Side-chain replacements in a minibinder against a Eubacteriaceae transcriptional regulator

The target is a transcriptional regulator from Eubacteriaceae, or possibly one domain of it. The site is a mostly helical surface toward its C-terminus, where nonpolar and charged side chains mix.

Target sequence: MNESKKNILVRLNRIEGQIRGIQKMIENDEECKSVLTQLSAVKSALDSTSAIILDAHAKKCLRGIIDKDDEMDIEELMALMKKFLK

The 93-residue starting binder meets this surface with its second and fourth helices.

Starting binder: SSELKKRLIKEAKKAVRDLVDGKSDSISFIRVMIKVLDQAESLSPEDQIELYEELIPFLEDVIANDELDEEILLILQYFVKVFKLEIKKTRAS

Co-folded model of the target and the binder:
């Protein structure tokens, strides 16, 4: 839990730096292809970070979901997983 | 379609064994299971039910007989419930 939070924050700090780099590229009129390549890297980093956040959330919630056996909760977690772990 | 069902069963069982044996992590396992669920939508209702009726007792046997840490146990229990819900939804449609 604390290890997962620390990892998530480190990844988000890296993404923030990547975004600031893209801002500078745009300010300097760098080529569209170069900007889009860096943006794609940010999207991949966000996808990876989202997967880690979701994994941590699922692990935290699973005991309650299984004990309650509520179809709505089961479907809500699956919908969230499909959104971020496809 | 019969070939797709067989492939999905094989992939799901392998993913469970890889998770339990420590050869994969929970994120990788969940991704395989989502793929199985998505691709199963193209099967006939009968083949969807058969797929899940094959997987449920397999998972229940692993849950009952393997030494599992709590996180793996909960993840497998969750997917048993997901598969049972899929059968219920398919029979209701």

All structures and changes in binding here come from computation, not experiment. Each mutant is compared with the template, meaning the best design up to that point.

1. The first replacement is binder Ile72 to Thr, at a fourth-helix position with no steady target contact. Binding is predicted to be essentially unchanged. Threonine makes no lasting contact either, and the template stays as it is.

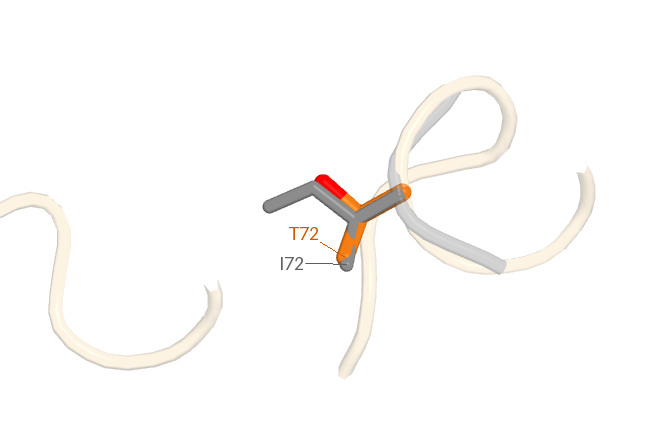
Binder Ile72 to Thr, with the old side chain gray and the new one orange; target residues, blue in these close-ups, are too distant to appear. Dashes in these pictures mark polar contacts in a single prediction; the text counts only contacts that most of the models share.

2. Binder Leu85, in the fourth helix, rests against target Glu71 and Glu75. Changing it to Tyr is predicted to impair binding. Tyrosine keeps both contacts and adds a hydrogen bond to target Glu75, while binder Glu71 ends up near the like-charged target Asp55. That repulsion may offset the new bond, though the contacts give no firm explanation. Leucine stays.

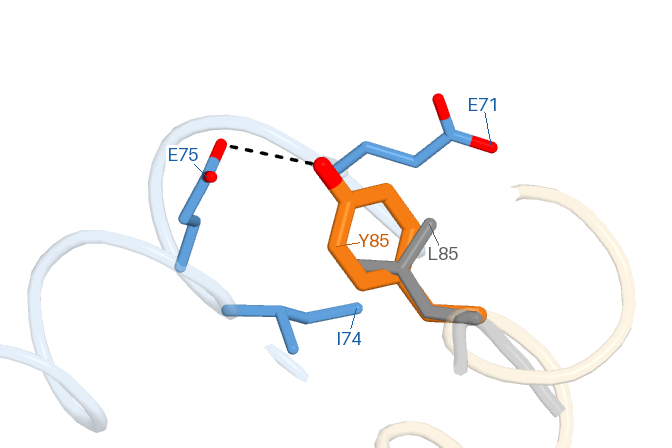
Binder Leu85 to Tyr, with target Glu71, Ile74 and Glu75.

3. Binder Lys81 to Glu reverses a fourth-helix charge. The lysine lies against target Ile66, Asp69 and Ile74, forming a salt bridge with Asp69. The mutant is predicted to weaken binding greatly and is dropped. Glutamate retains only the Ile74 contact, and binder Ser26 loses its hydrogen bond to target Asp55. Lysine probably fits because its long carbon chain covers the isoleucines while its positive tip meets an aspartate that would repel glutamate.

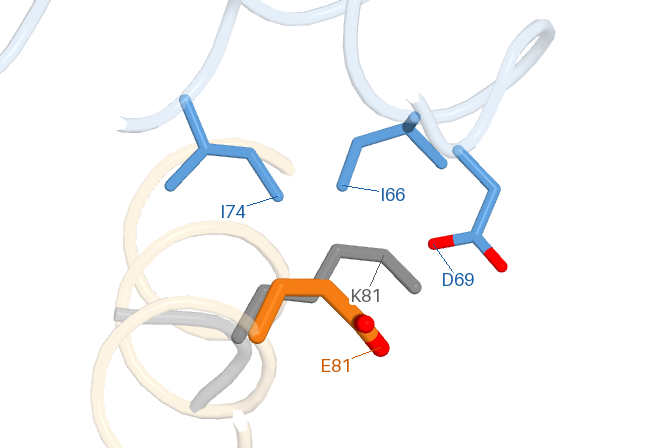
Binder Lys81 to Glu, with target Ile66, Asp69 and Ile74.

4. In the second helix, binder Ile34 touches target Met81, Lys82 and Leu85. Ile34 to Val is computed to be favorable, and this mutant becomes the template. Valine keeps Met81 and Lys82 and trades Leu85 for target Lys86. Two polar links disappear, from binder Arg31 to the target Leu85 backbone and from binder Asp38 to target Lys82, so the contacts do not readily explain the gain. Perhaps a smaller nonpolar group lets the helix settle more comfortably.

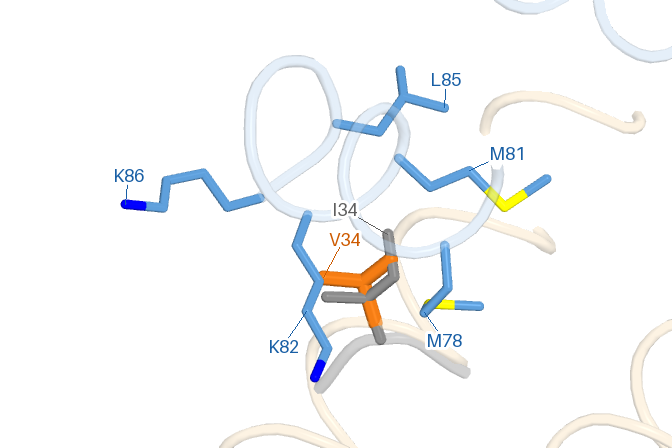
Binder Ile34 to Val, with target Met78, Met81, Lys82, Leu85 and Lys86.

5. Next comes binder Tyr78 to Leu. This fourth-helix tyrosine nestles among target Leu62, Ile65, Ile74, Leu77, Met78 and Met81, and hydrogen bonds to the backbone of Ile74 and Met78. The replacement is predicted to be severely damaging, and the modelled complex is too uncertain to read contacts from. Leucine is nonpolar but shorter and lacks a hydroxyl, so presumably it can neither fill the pocket nor bond to its backbone. Tyrosine is kept.

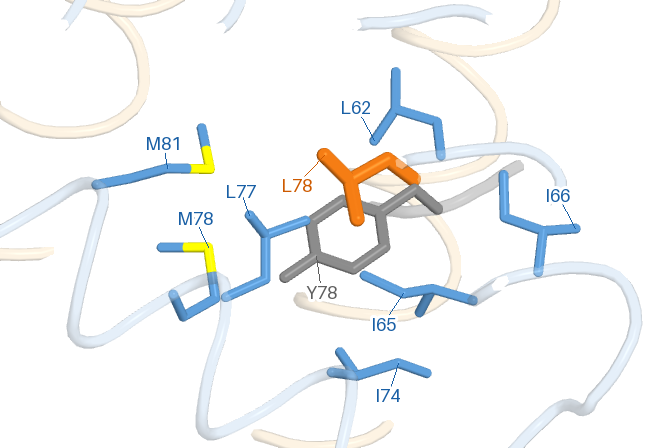
Binder Tyr78 to Leu, with target Leu62, Ile65, Ile66, Ile74, Leu77, Met78 and Met81.

6. Binder Val34 to Gln puts an amide where the template contacts target Met81, Lys82 and Lys86. A large loss of binding is predicted, so valine remains. Glutamine still reaches Met81 and Lys82, but contacts shift elsewhere: binder Asp38 regains its salt bridge to target Lys82, while binder Ser26 loses target Asp55 and binder Ile27 loses target Ile52. A longer, polar group beside the methionine may push the helix out of position.

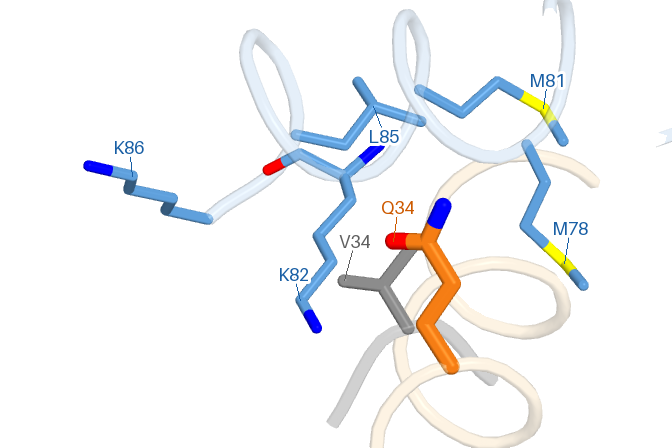
Binder Val34 to Gln, with target Met78, Met81, Lys82, Leu85 and Lys86.

7. Binder Glu71, in the fourth helix, lies along target Lys59 and forms a salt bridge with it. Replacing it with Trp is predicted to be very harmful, and the template is unchanged. The ring touches target Ala58, Lys59 and Leu62, but the charge pair is gone, as is the contact of binder Ile27 with target Ile52. The added nonpolar surface apparently cannot make up for the lost bridge, and its bulk may also disturb the fit.

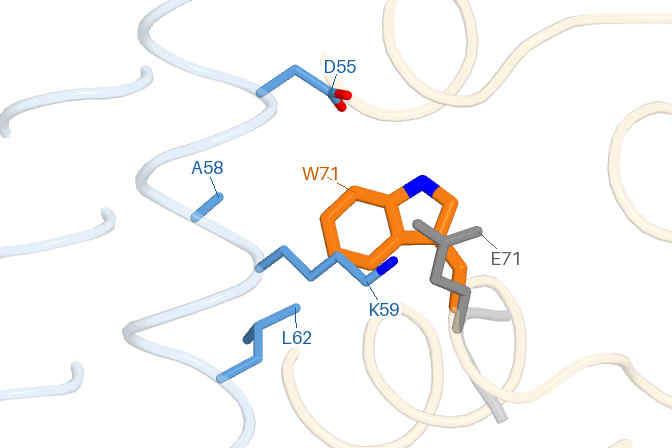
Binder Glu71 to Trp, with target Asp55, Ala58, Lys59 and Leu62.

8. Binder Leu37 to Asn alters a second-helix contact with target Met78. This is predicted to be tolerated, without enough benefit to displace the template. Asparagine still touches Met78 and hydrogen bonds to target Lys82. Binder Asp38 also pairs with Lys82, whereas binder Tyr78 loses its packing against Met78. Gains and losses seem to cancel.

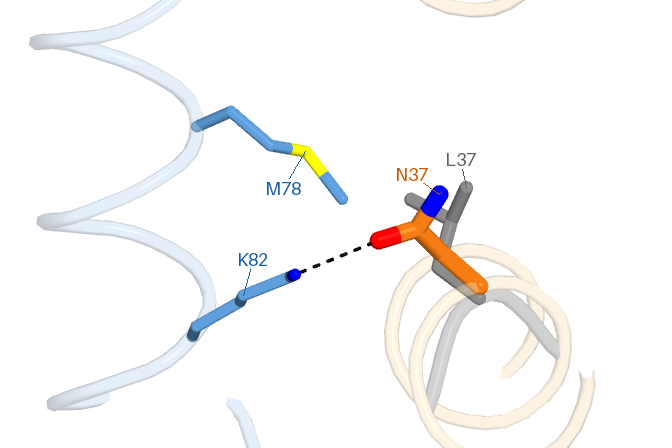
Binder Leu37 to Asn, with target Met78 and Lys82.

9. Binder Ile30 sits in the second helix against target Met81 and Leu85. Ile30 to Tyr is predicted to strengthen binding, and the new template carries both Tyr30 and Val34. The ring keeps both contacts and extends to target Asp55, and binder Arg31 recovers its hydrogen bond to the target Leu85 backbone. Binder Val34 loses target Lys86, and binder Leu74 loses target Ile66. There is probably spare room here, which tyrosine fills while presenting a polar edge to the aspartate.

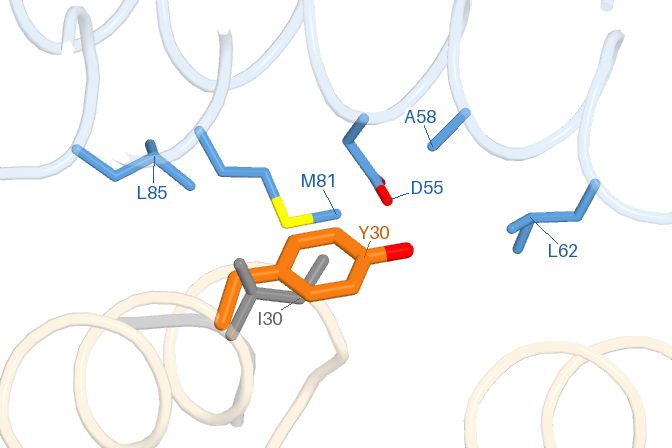
Binder Ile30 to Tyr, with target Asp55, Ala58, Leu62, Met81 and Leu85.

10. In this template, binder Asp38 of the second helix forms a salt bridge with target Lys86. Lengthening it to Glu is predicted to be harmless but no better, so aspartate stays. Glutamate loses the bridge and only grazes target Lys82, suggesting that this charge pair contributes little.

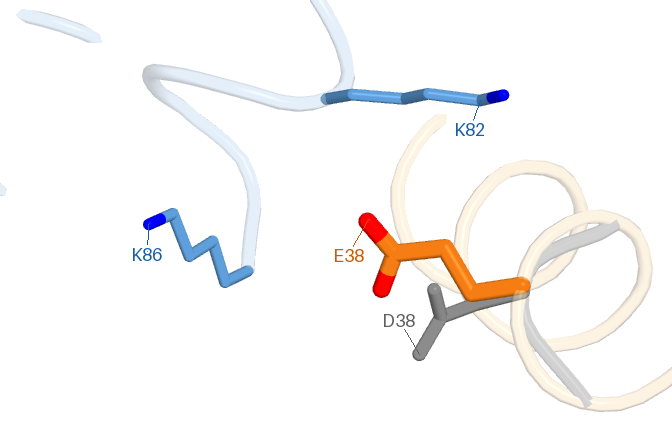
Binder Asp38 to Glu, with target Lys82 and Lys86.

11. Binder Asp66 to Glu changes a loop residue that has no persistent contact with the target. The computed effect on binding is negligible, and the mutant is not kept. Glutamate preserves the charge and likewise finds no partner.

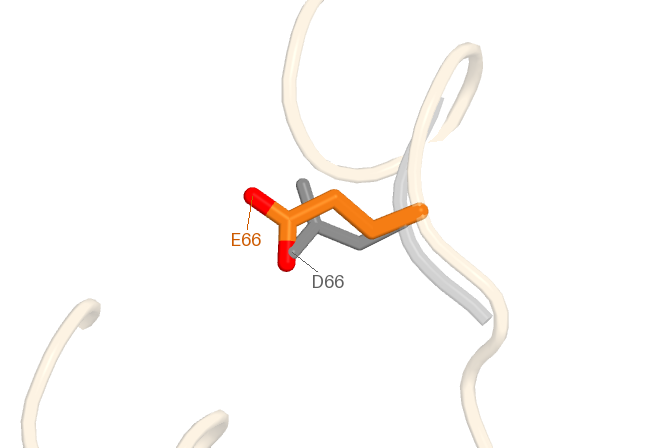
Binder Asp66 to Glu, with no target residue near enough to draw.

12. Binder Tyr78 to Arg puts a long, positive side chain in place of the ring that spans target Leu62 to Met81. This is computed to be strongly unfavorable and is discarded. No reliable binding arrangement emerges. Arginine can donate hydrogen bonds, but burying its charge among nonpolar residues is likely to be costly.

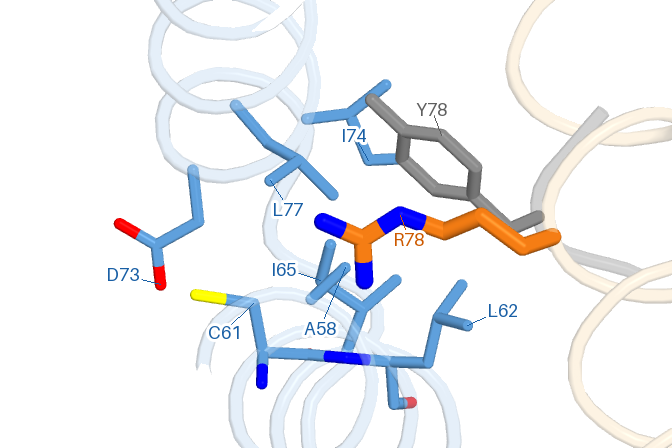
Binder Tyr78 to Arg, with target Ala58, Cys61, Leu62, Ile65, Asp73, Ile74 and Leu77.

13. Binder Tyr78 to Ile offers a branched hydrocarbon to the same pocket, where tyrosine both packs and bonds to the target backbone. The prediction is that it impairs binding severely, so tyrosine remains. Isoleucine touches target Leu62, Ile65 and Ile66 but misses Ile74, Leu77, Met78 and Met81, and the backbone hydrogen bonds vanish. As with leucine, nonpolar character seems insufficient without tyrosine's reach and hydroxyl.

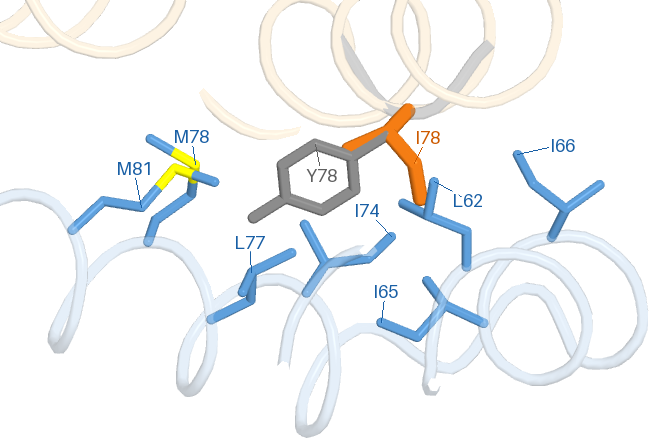
Binder Tyr78 to Ile, with target Leu62, Ile65, Ile66, Ile74, Leu77, Met78 and Met81.

14. Binder Tyr78 to Lys exchanges the ring and its bonds to target Ile74 and Met78 for a flexible chain ending in an amine. Binding is predicted to weaken sharply, and the template stands. The binder cannot be placed with any certainty. Lysine has length, but it probably fills the pocket poorly and, like arginine, brings in an unwelcome charge.

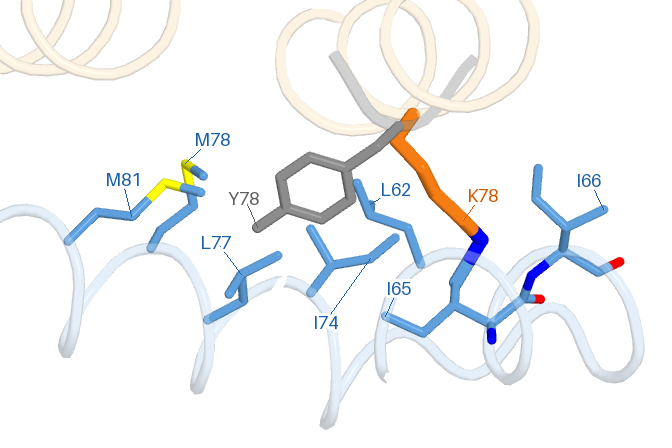
Binder Tyr78 to Lys, with target Leu62, Ile65, Ile66, Ile74, Leu77, Met78 and Met81.

15. Binder Glu53, in the third helix, makes no regular contact with the target. Neutralizing it to Gln is predicted to leave binding about the same. Glutamine also stays clear of the interface, which likely explains why the charge matters little. Glutamate is retained.

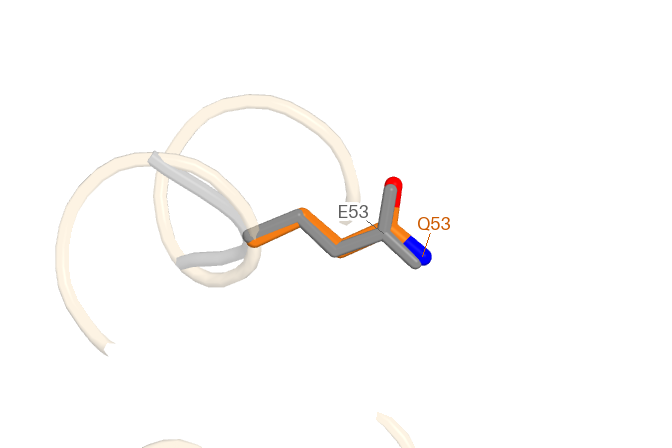
Binder Glu53 to Gln, with no target residue within drawing range.

16. Binder Ile72 to Thr is now tried alongside Tyr30 and Val34, with the isoleucine still lacking a steady target contact. It is predicted to be tolerated, with no real gain, and is not adopted. Threonine remains unengaged, and a restored contact between binder Leu74 and target Ile66 seems to make little difference.

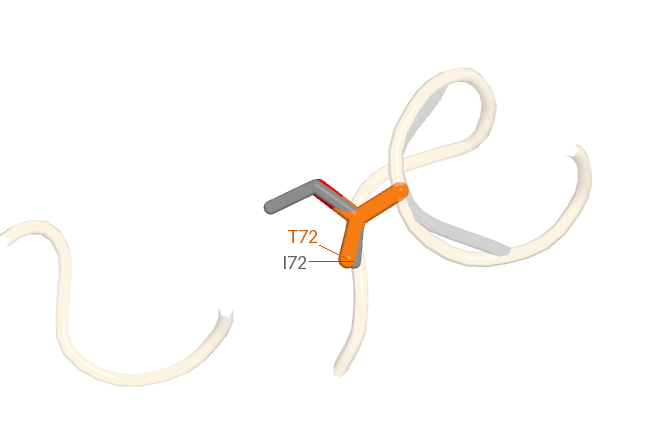
Binder Ile72 to Thr in the later template, with no target residue close enough to show.

17. Binder Ser28 to Ala removes a hydroxyl from a second-helix residue with no lasting target contact. The replacement is computed to be neutral, so serine stays. Alanine does not engage the target either. Binder Leu74 picks up target Ile66 while binder Lys88 stops packing against target Glu71, small shifts that may balance.

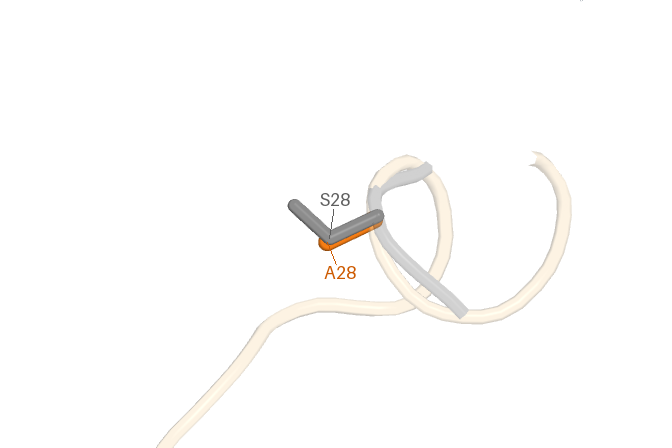
Binder Ser28 to Ala, with no target residue near enough to appear.

The best design overall carries Ile30 to Tyr and Ile34 to Val. It is predicted to bind far better than the starting binder, and its interface is modelled with confidence.

Final binder: SSELKKRLIKEAKKAVRDLVDGKSDSISFYRVMVKVLDQAESLSPEDQIELYEELIPFLEDVIANDELDEEILLILQYFVKVFKLEIKKTRAS

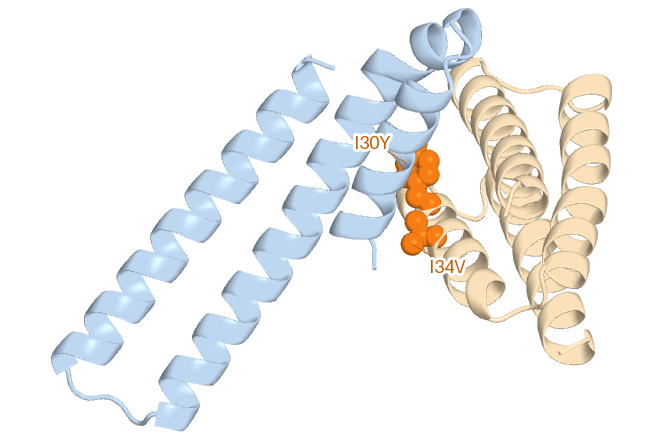
The final complex, with the target pale blue, the binder pale orange and the changed side chains, Tyr30 and Val34, as orange spheres.

For this target, the predictions favor tyrosine at binder position 78, filling the nonpolar pocket and bonding to the target backbone. On the second helix, they prefer tyrosine at 30 and a small nonpolar side chain at 34, both against target Met81. Around this core they favor complementary charges, with binder Lys81 facing target Asp69 and binder Glu71 facing target Lys59, plus leucine rather than tyrosine at binder position 85.

They argue against aliphatic or positive residues at binder position 78, glutamine at 34, an acid at 81 and tryptophan at 71. Binder positions 37 and 38 accept the replacements tried, and those made away from the interface are predicted to gain nothing.